The binder covers a patch of strands and loops on phosphomannose isomerase from Raoultella terrigena, a surface that mixes exposed backbone, small hydrophobic spots and charged side chains. The binder is a nanobody, and residues are numbered sequentially along each chain rather than by an antibody scheme. All structures and effects on binding here are computed from predicted models of the interface, not measured.

Target sequence: MPKAKAGGRSARACTSASFIETRRHWFSAPVTHHTHGGVNVLNLVEGAEAVVDSPSGAFAPFNVRYAETFIIPAAVGEYRISPSGQGIGQQLATIKAWVRG

Starting nanobody: EVQLLESGGGLVQPGGSLRLSCAASGRPLSEYWVGWFRQAPGKGREFVATIDRDGGTTYYGDSVKGRFTISRDNSKNTAYLQMNSLRAEDTAVYYCAAVEEVSEDDSEKEVPYYWGQGTQVTVSS

This is the structural model for those sequences.
Amino acid sequence: MPKAKAGGRSARACTSASFIETRRHWFSAPVTHHTHGGVNVLNLVEGAEAVVDSPSGAFAPFNVRYAETFIIPAAVGEYRISPSGQGIGQQLATIKAWVRG
Amino acid sequence: EVQLLESGGGLVQPGGSLRLSCAASGRPLSEYWVGWFRQAPGKGREFVATIDRDGGTTYYGDSVKGRFTISRDNSKNTAYLQMNSLRAEDTAVYYCAAVEEVSEDDSEKEVPYYWGQGTQVTVSS
């Protein structure tokens, strides 16, 4: 039986010079993310709670709960998402959206 | 892969302190986030604290914030839990655990949590 997959299928919405891509990430361990020079918009779509932090100290850590959306500014670069609180022991998932191009 | 051994548990009076150690072998502990968990009789395993690979970031369960401190010394391949102001409800078997950090490109990868065998802490007068 295949395991749940990170990223799944990309979806696009066309604009004049760019389009929006999305990817689903499943995790039960701390996960490193990167903005790659663009704003990242994420939604916690599975699991109770996670913490979002910045190893470089670009922002103070904050918790997100199931169904909450959060935004990571482009300049942040590296950030992490980890299970926290009641989310520990669960498989969590985020949907991440960004502009490509 | 990594093997973990807890020590430092024991019997202590309310208000007392204990320091738990989690010694790693087989792999450098510096490759892992370390966590402490506890399990009281008849209850599920409860999150206590976690620390990232270099010790720059720590998180605590609500019931232990301000009383417990997690730390690590990667040169000694060991993590610690300093427990102060102990209460009867802190009585439990304490486990350390280690888990790899993954990247967003590998977030669906199942990574194992590695567990120690546990050390008993009993808070009683």

At the start, the binder's CDR3 runs along target P30 to H34, its CDR1 and CDR2 meet target R80, and its framework residues F37 and F47 cover target I88. Each candidate makes substitutions in the working design, the best nanobody so far, and is compared with it.

## Positions 108 to 110

What does E108N/K109L/E110D do in CDR3? The calculation favors it, and it becomes the working design. Where K109 had no lasting contact, leucine rests against target H25 and F27. D110 gives up the salt bridge that E110 made with target K3, and N108 stays at the fringe. The new hydrophobic contact is a plausible source of the gain, though the three substitutions are not separated.

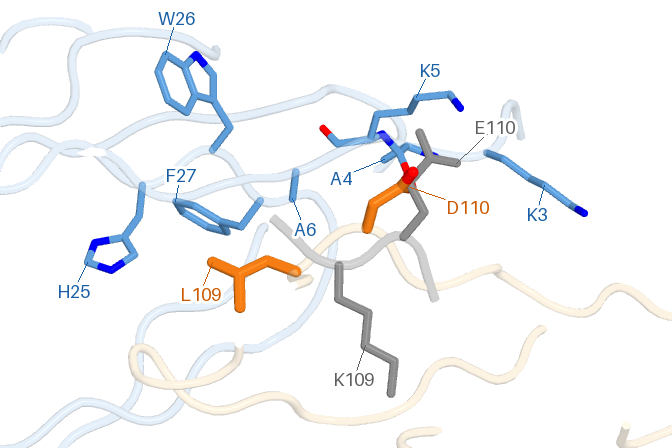
K109L and E110D are shown near target K3, H25 and F27, with old side chains gray, new ones orange and target residues blue. These views use one predicted model apiece and draw its polar contacts as dashes; the text goes by what most predictions agree on, which may be fewer bonds.

## Position 59

How does Y59Q fare in CDR2? The calculation has no clear preference, so Y59 stays. Tyrosine lies against target V51, D53 and P61 and hydrogen-bonds to D53. Glutamine keeps the V51 contact and bonds to target S84 instead, apparently an even trade.

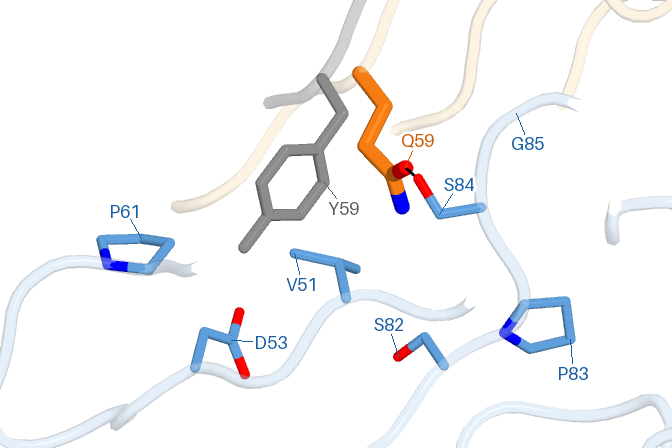
Y59Q is shown with target V51, D53, P61 and S84.

## Position 110

What follows from D110P in CDR3? It is strongly disfavored, and the model cannot place the binder reliably. D110 has no persistent target contact at this stage, so lost contacts do not explain the result. Proline may restrict the loop's backbone in an unsuitable way.

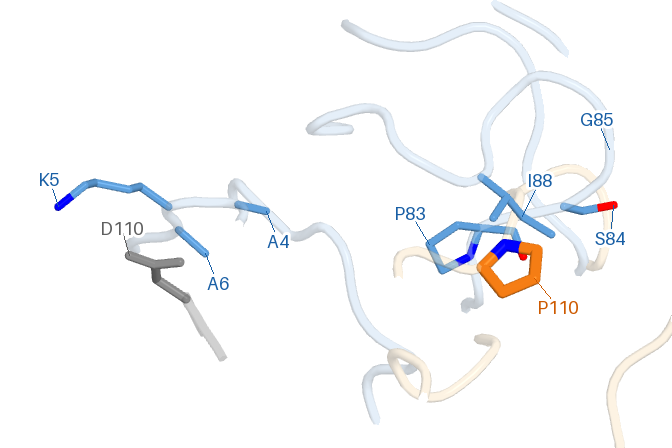
D110P, overlaid on the earlier pose, is shown near target K5, S84 and I88.

## Positions 99, 103 and 108

How is V99I/S103G/N108S received in CDR3? The calculation strongly disfavors it. I99 meets target A29 and P30 as valine did, G103 still only grazes the target, and S108 loses a faint contact. Elsewhere, binder L109 leaves target H25 and F27, and binder W33 leaves target S82. The loop may have shifted, but no single substitution can be blamed.

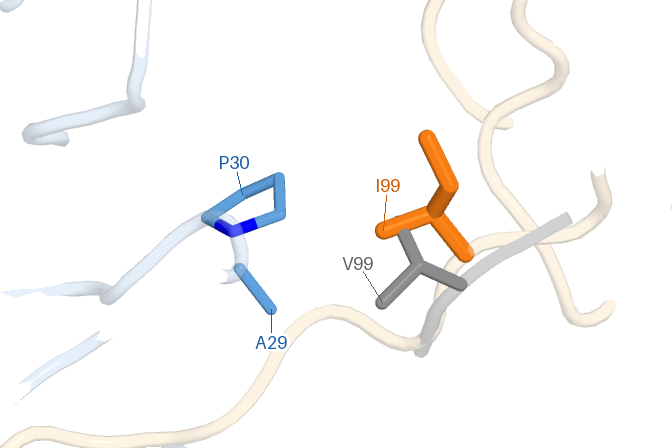
V99I is shown with target A29 and P30.

## Position 101

What is the effect of E101A in CDR3? It is heavily disfavored. Glutamate lies against target P30, hydrogen-bonds to T32 and forms a salt bridge with R80, while alanine merely brushes P30. Binder D52 also loses its packing against target R80, and binder W33 against S82. The long acidic side chain seems to tie two parts of the site together.

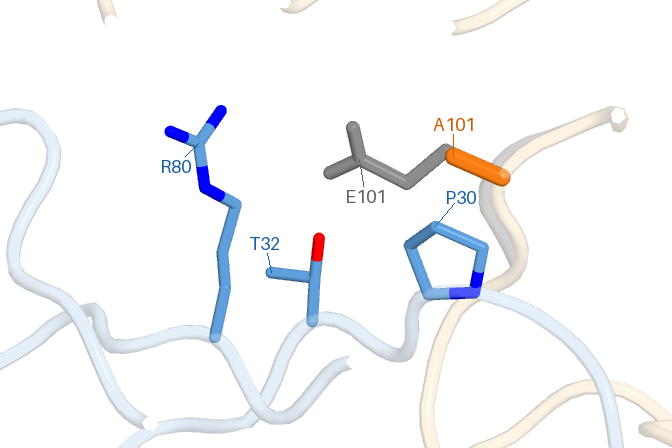
E101A is shown with target P30, T32 and R80.

## Position 56

What about G56S in CDR2? The calculation favors it, and S56 joins the working design. Neither residue holds a contact with the target, and binder W33 loses its contact with target S82, so the interface does not explain the gain. Serine might steady the loop, being less flexible than glycine.

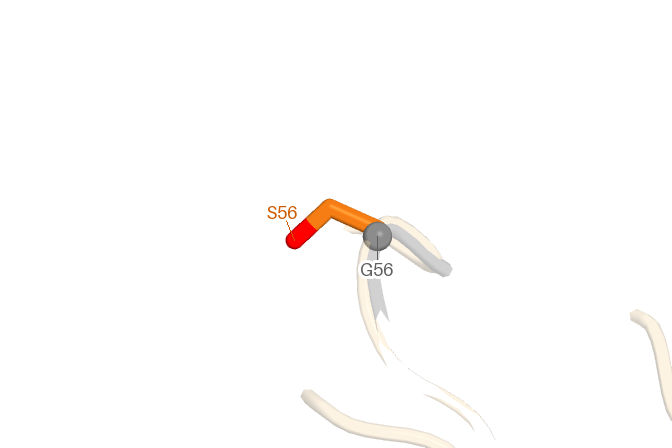
G56S is shown with no target residue close enough to draw.

## Positions 102 and 111

Where does V102M/V111P lead in CDR3? This pair is favored and is carried forward. M102 keeps the backbone hydrogen bonds to target P30 and T32 but drops valine's contact with V31. P111 settles against target A29, which V111 only skimmed, while binder V99 eases away from A29 and P30.

Binder L109 and D110 both gain hydrogen bonds to the backbone of target S28, and D110 now lies against F27. Proline may hold the loop in a shape that suits this surface, although neither substitution is tested alone.

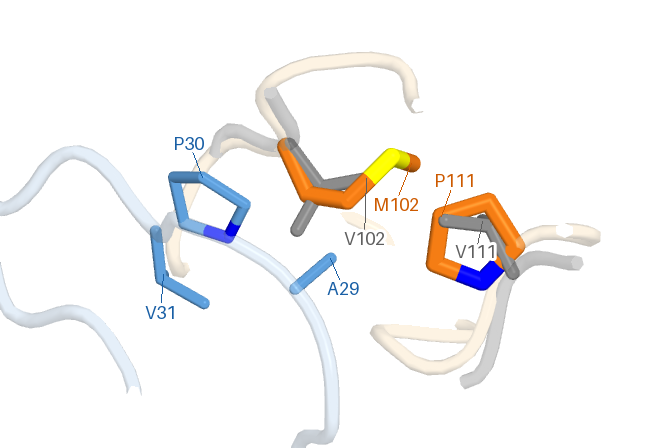
V102M and V111P are shown with target A29, P30 and V31.

## Position 52

How does the calculation treat D52E in CDR2? It disfavors it by a wide margin. Glutamate keeps the salt bridge with target R80 but loses aspartate's close packing against it. Binder D110 also loses its hold on target F27 and the S28 backbone, while binder V99 regains A29. Length appears to matter here as well as charge.

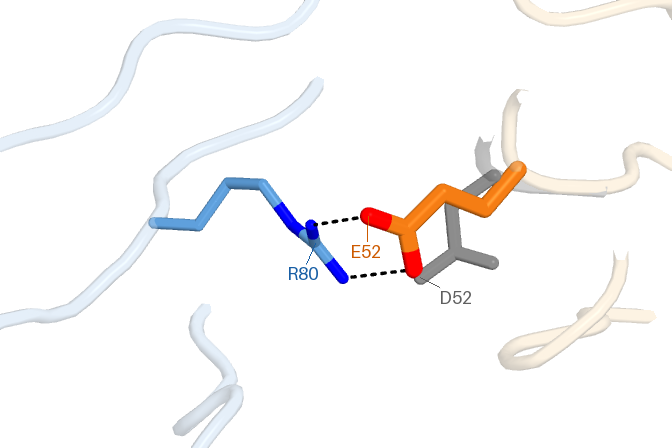
D52E is shown with target R80.

## Positions 100, 104 and 113

What comes of E100D/E104D/Y113R in CDR3? It is strongly disfavored, leaving no dependable model of the complex. E100 was peripheral, and Y113 hydrogen-bonded to the backbone of target S28. E104 bonded to target H25, T32, H33 and H34 and formed a salt bridge with K96. A shorter aspartate may not span that network, but the other substitutions could also contribute.

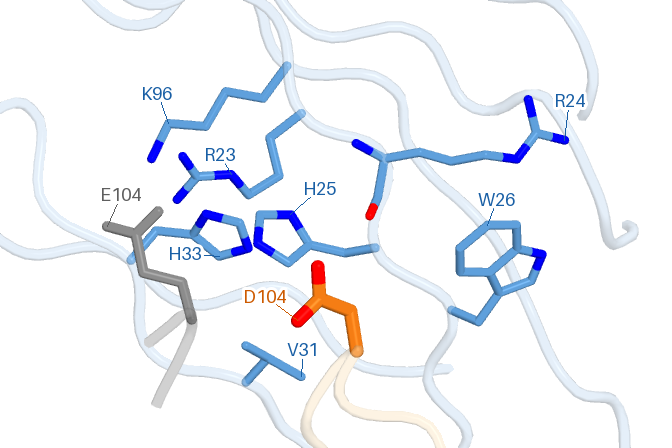
E104D, overlaid on the earlier pose, is shown with target H25, H33 and K96.

## Positions 99, 110 and 113

How does V99P/D110S/Y113H compare in CDR3? The calculation disfavors it heavily and finds no trustworthy placement. V99 had little contact, but D110 lay against target F27 and hydrogen-bonded to S28 and Q91, and Y113 also bonded to S28. Shortening both partners of S28 could be costly, as could the backbone constraint of proline.

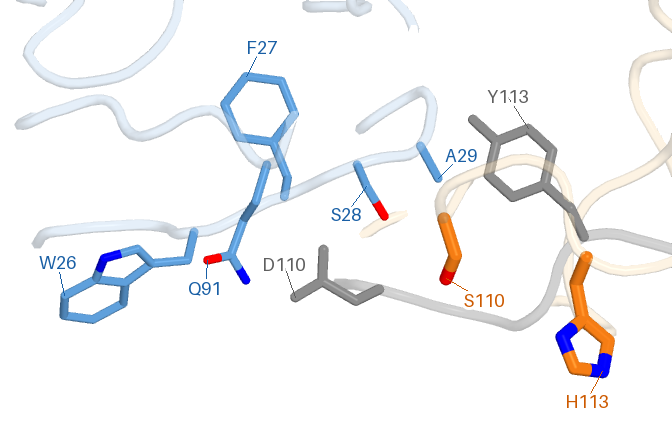
D110S and Y113H, overlaid on the earlier pose, are shown with target F27, S28 and Q91.

## Position 109

What does L109A bring in CDR3? It is strongly disfavored. Leucine nestles against target H25, F27 and V31 and makes a backbone hydrogen bond with S28, whereas alanine only grazes W26 and F27. Binder D110 loses target F27 too, and new contacts from binder V99 and E104 do not compensate. Alanine seems too small for this hydrophobic spot.

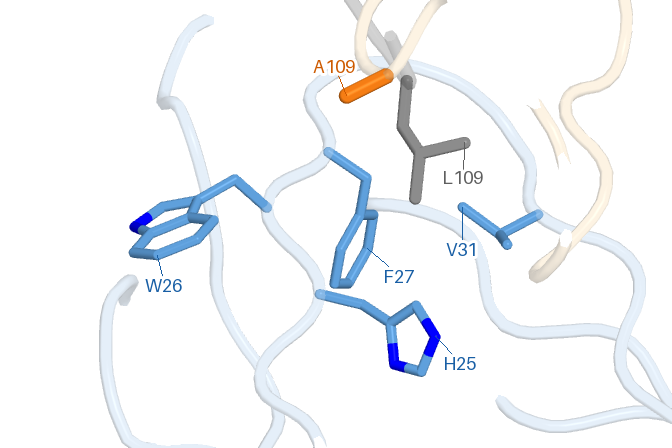
L109A is shown with target H25, W26, F27 and V31.

## Positions 52 and 59

What happens with D52T/Y59A in CDR2? The pair is sharply disfavored, and the binder's position becomes uncertain. Threonine lacks the charge for a salt bridge with target R80, and alanine lacks the ring and hydroxyl that met target V51, P61 and D53. Either loss, or both, may be responsible.

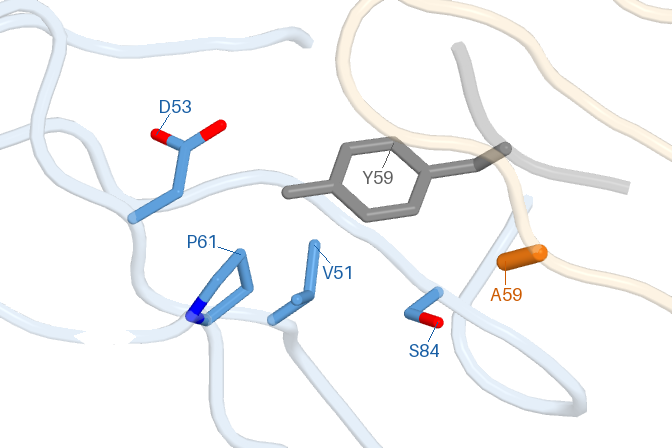
Y59A is shown with target V51, D53, P61 and S84.

## Positions 33 and 104

How does W33Q/E104Q, in CDR1 and CDR3, turn out? The calculation strongly disfavors it and yields no reliable complex. Binder W33 laid a broad ring against target P30 and R80, and binder E104 supplied the charge opposite target K96. Glutamine offers neither feature, though the two effects cannot be told apart.

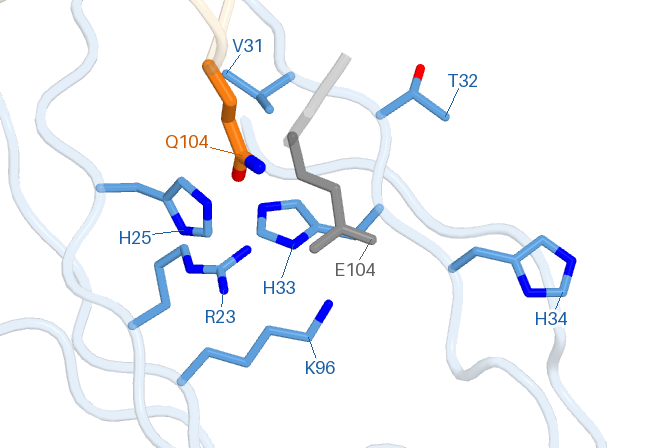
E104Q, overlaid on the earlier pose, is shown with target H33, H34 and K96.

## Position 103

What does S103A change in CDR3? It is disfavored. Serine and alanine both make only glancing contact with target V31 and T32, so the contacts leave this unexplained. The hydroxyl may help shape the loop.

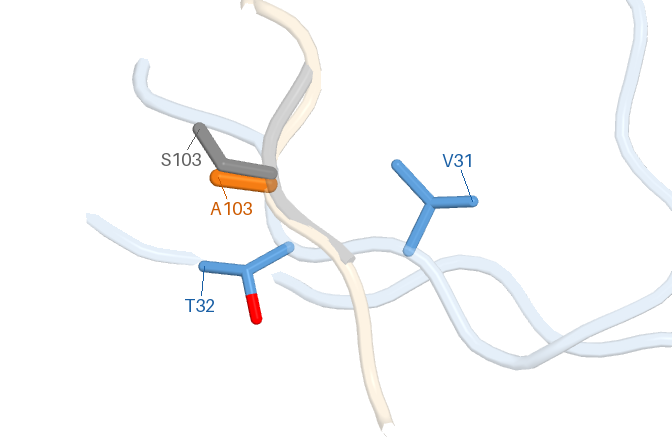
S103A is shown with target V31 and T32.

## Another look at position 109

How does L109V do? The calculation weighs heavily against it. Valine sits against target W26 and F27 but loses H25, V31 and the backbone bond with S28. Hydrophobicity alone appears insufficient without leucine's reach.

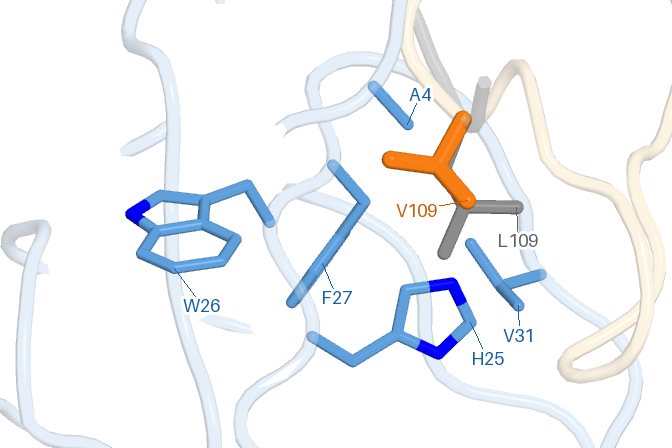
L109V is shown with target H25, W26, F27 and V31.

## Positions 99 and 103

What results from V99A/S103E in CDR3? It is strongly disfavored, with no credible placement of the binder. V99 only skimmed target A29 and P30, and S103 target V31 and T32. Such light contacts explain little, so a disturbed loop shape is one possibility.

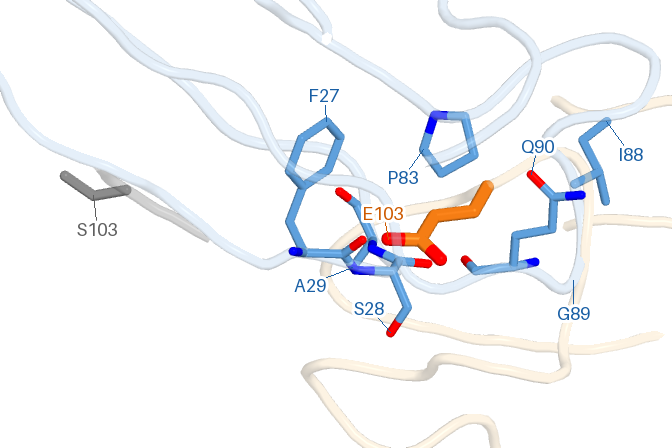
S103E, overlaid on the earlier pose, is shown near target F27, S28 and I88.

## Positions 59 and 109

How is Y59F/L109F judged, in CDR2 and CDR3? It is disfavored by a large margin. F59 lies against target V51, D53 and P61 but cannot hydrogen-bond to D53. F109 leaves target H25, F27 and V31 and only brushes A4 and A6, while binder M102 picks up V31. Since Y59Q loses the same hydrogen bond without penalty, poor fit at 109 is the likelier cause, though it is not isolated.

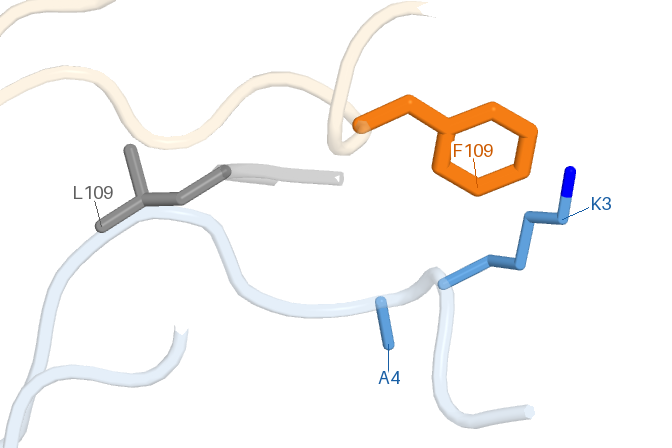
L109F is shown near target K3 and A4, with the old binder overlaid on the new pose.

## The resulting design

The best design overall carries G56S/V102M/E108N/K109L/E110D/V111P. The calculation strongly favors it over the start and predicts its interface with confidence.

Final nanobody: EVQLLESGGGLVQPGGSLRLSCAASGRPLSEYWVGWFRQAPGKGREFVATIDRDGSTTYYGDSVKGRFTISRDNSKNTAYLQMNSLRAEDTAVYYCAAVEEMSEDDSNLDPPYYWGQGTQVTVSS

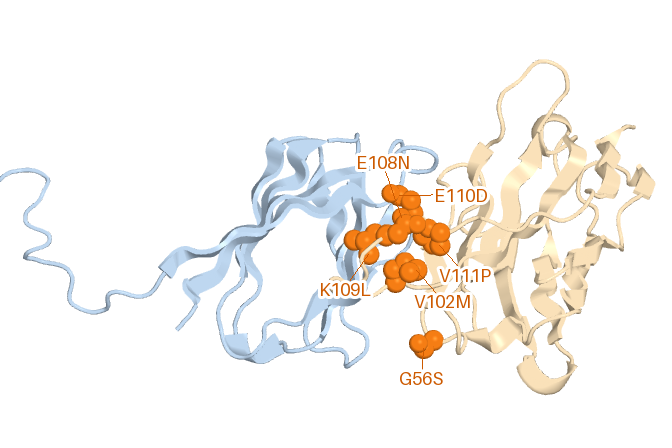
The final complex is shown with the target pale blue, the binder pale orange and side chains that differ from the start as orange spheres.

## What this target wants

The predictions favor a CDR3 that follows target S28 to T32 through backbone hydrogen bonds from binder positions 102, 104 and 109. They favor leucine at binder 109, against target H25, F27 and V31, over smaller side chains and probably over phenylalanine. Around target R80, they favor a short acid at binder 52 and glutamate at 101.

Binder W33 over target P30 and R80, E104 opposite target K96, and D110 and Y113 at target S28 also look worth keeping, though that evidence comes largely from combined substitutions. Binder F37 and F47 cover target I88 but are untested. Position 59 accepts tyrosine or glutamine, and serine is preferred at 56 and 103, with the M102/P111 pair in CDR3.

The predictions argue against proline at binder 110, lengthening D52, trimming E101 or L109, and assuming that a lightly contacting loop residue is free to change.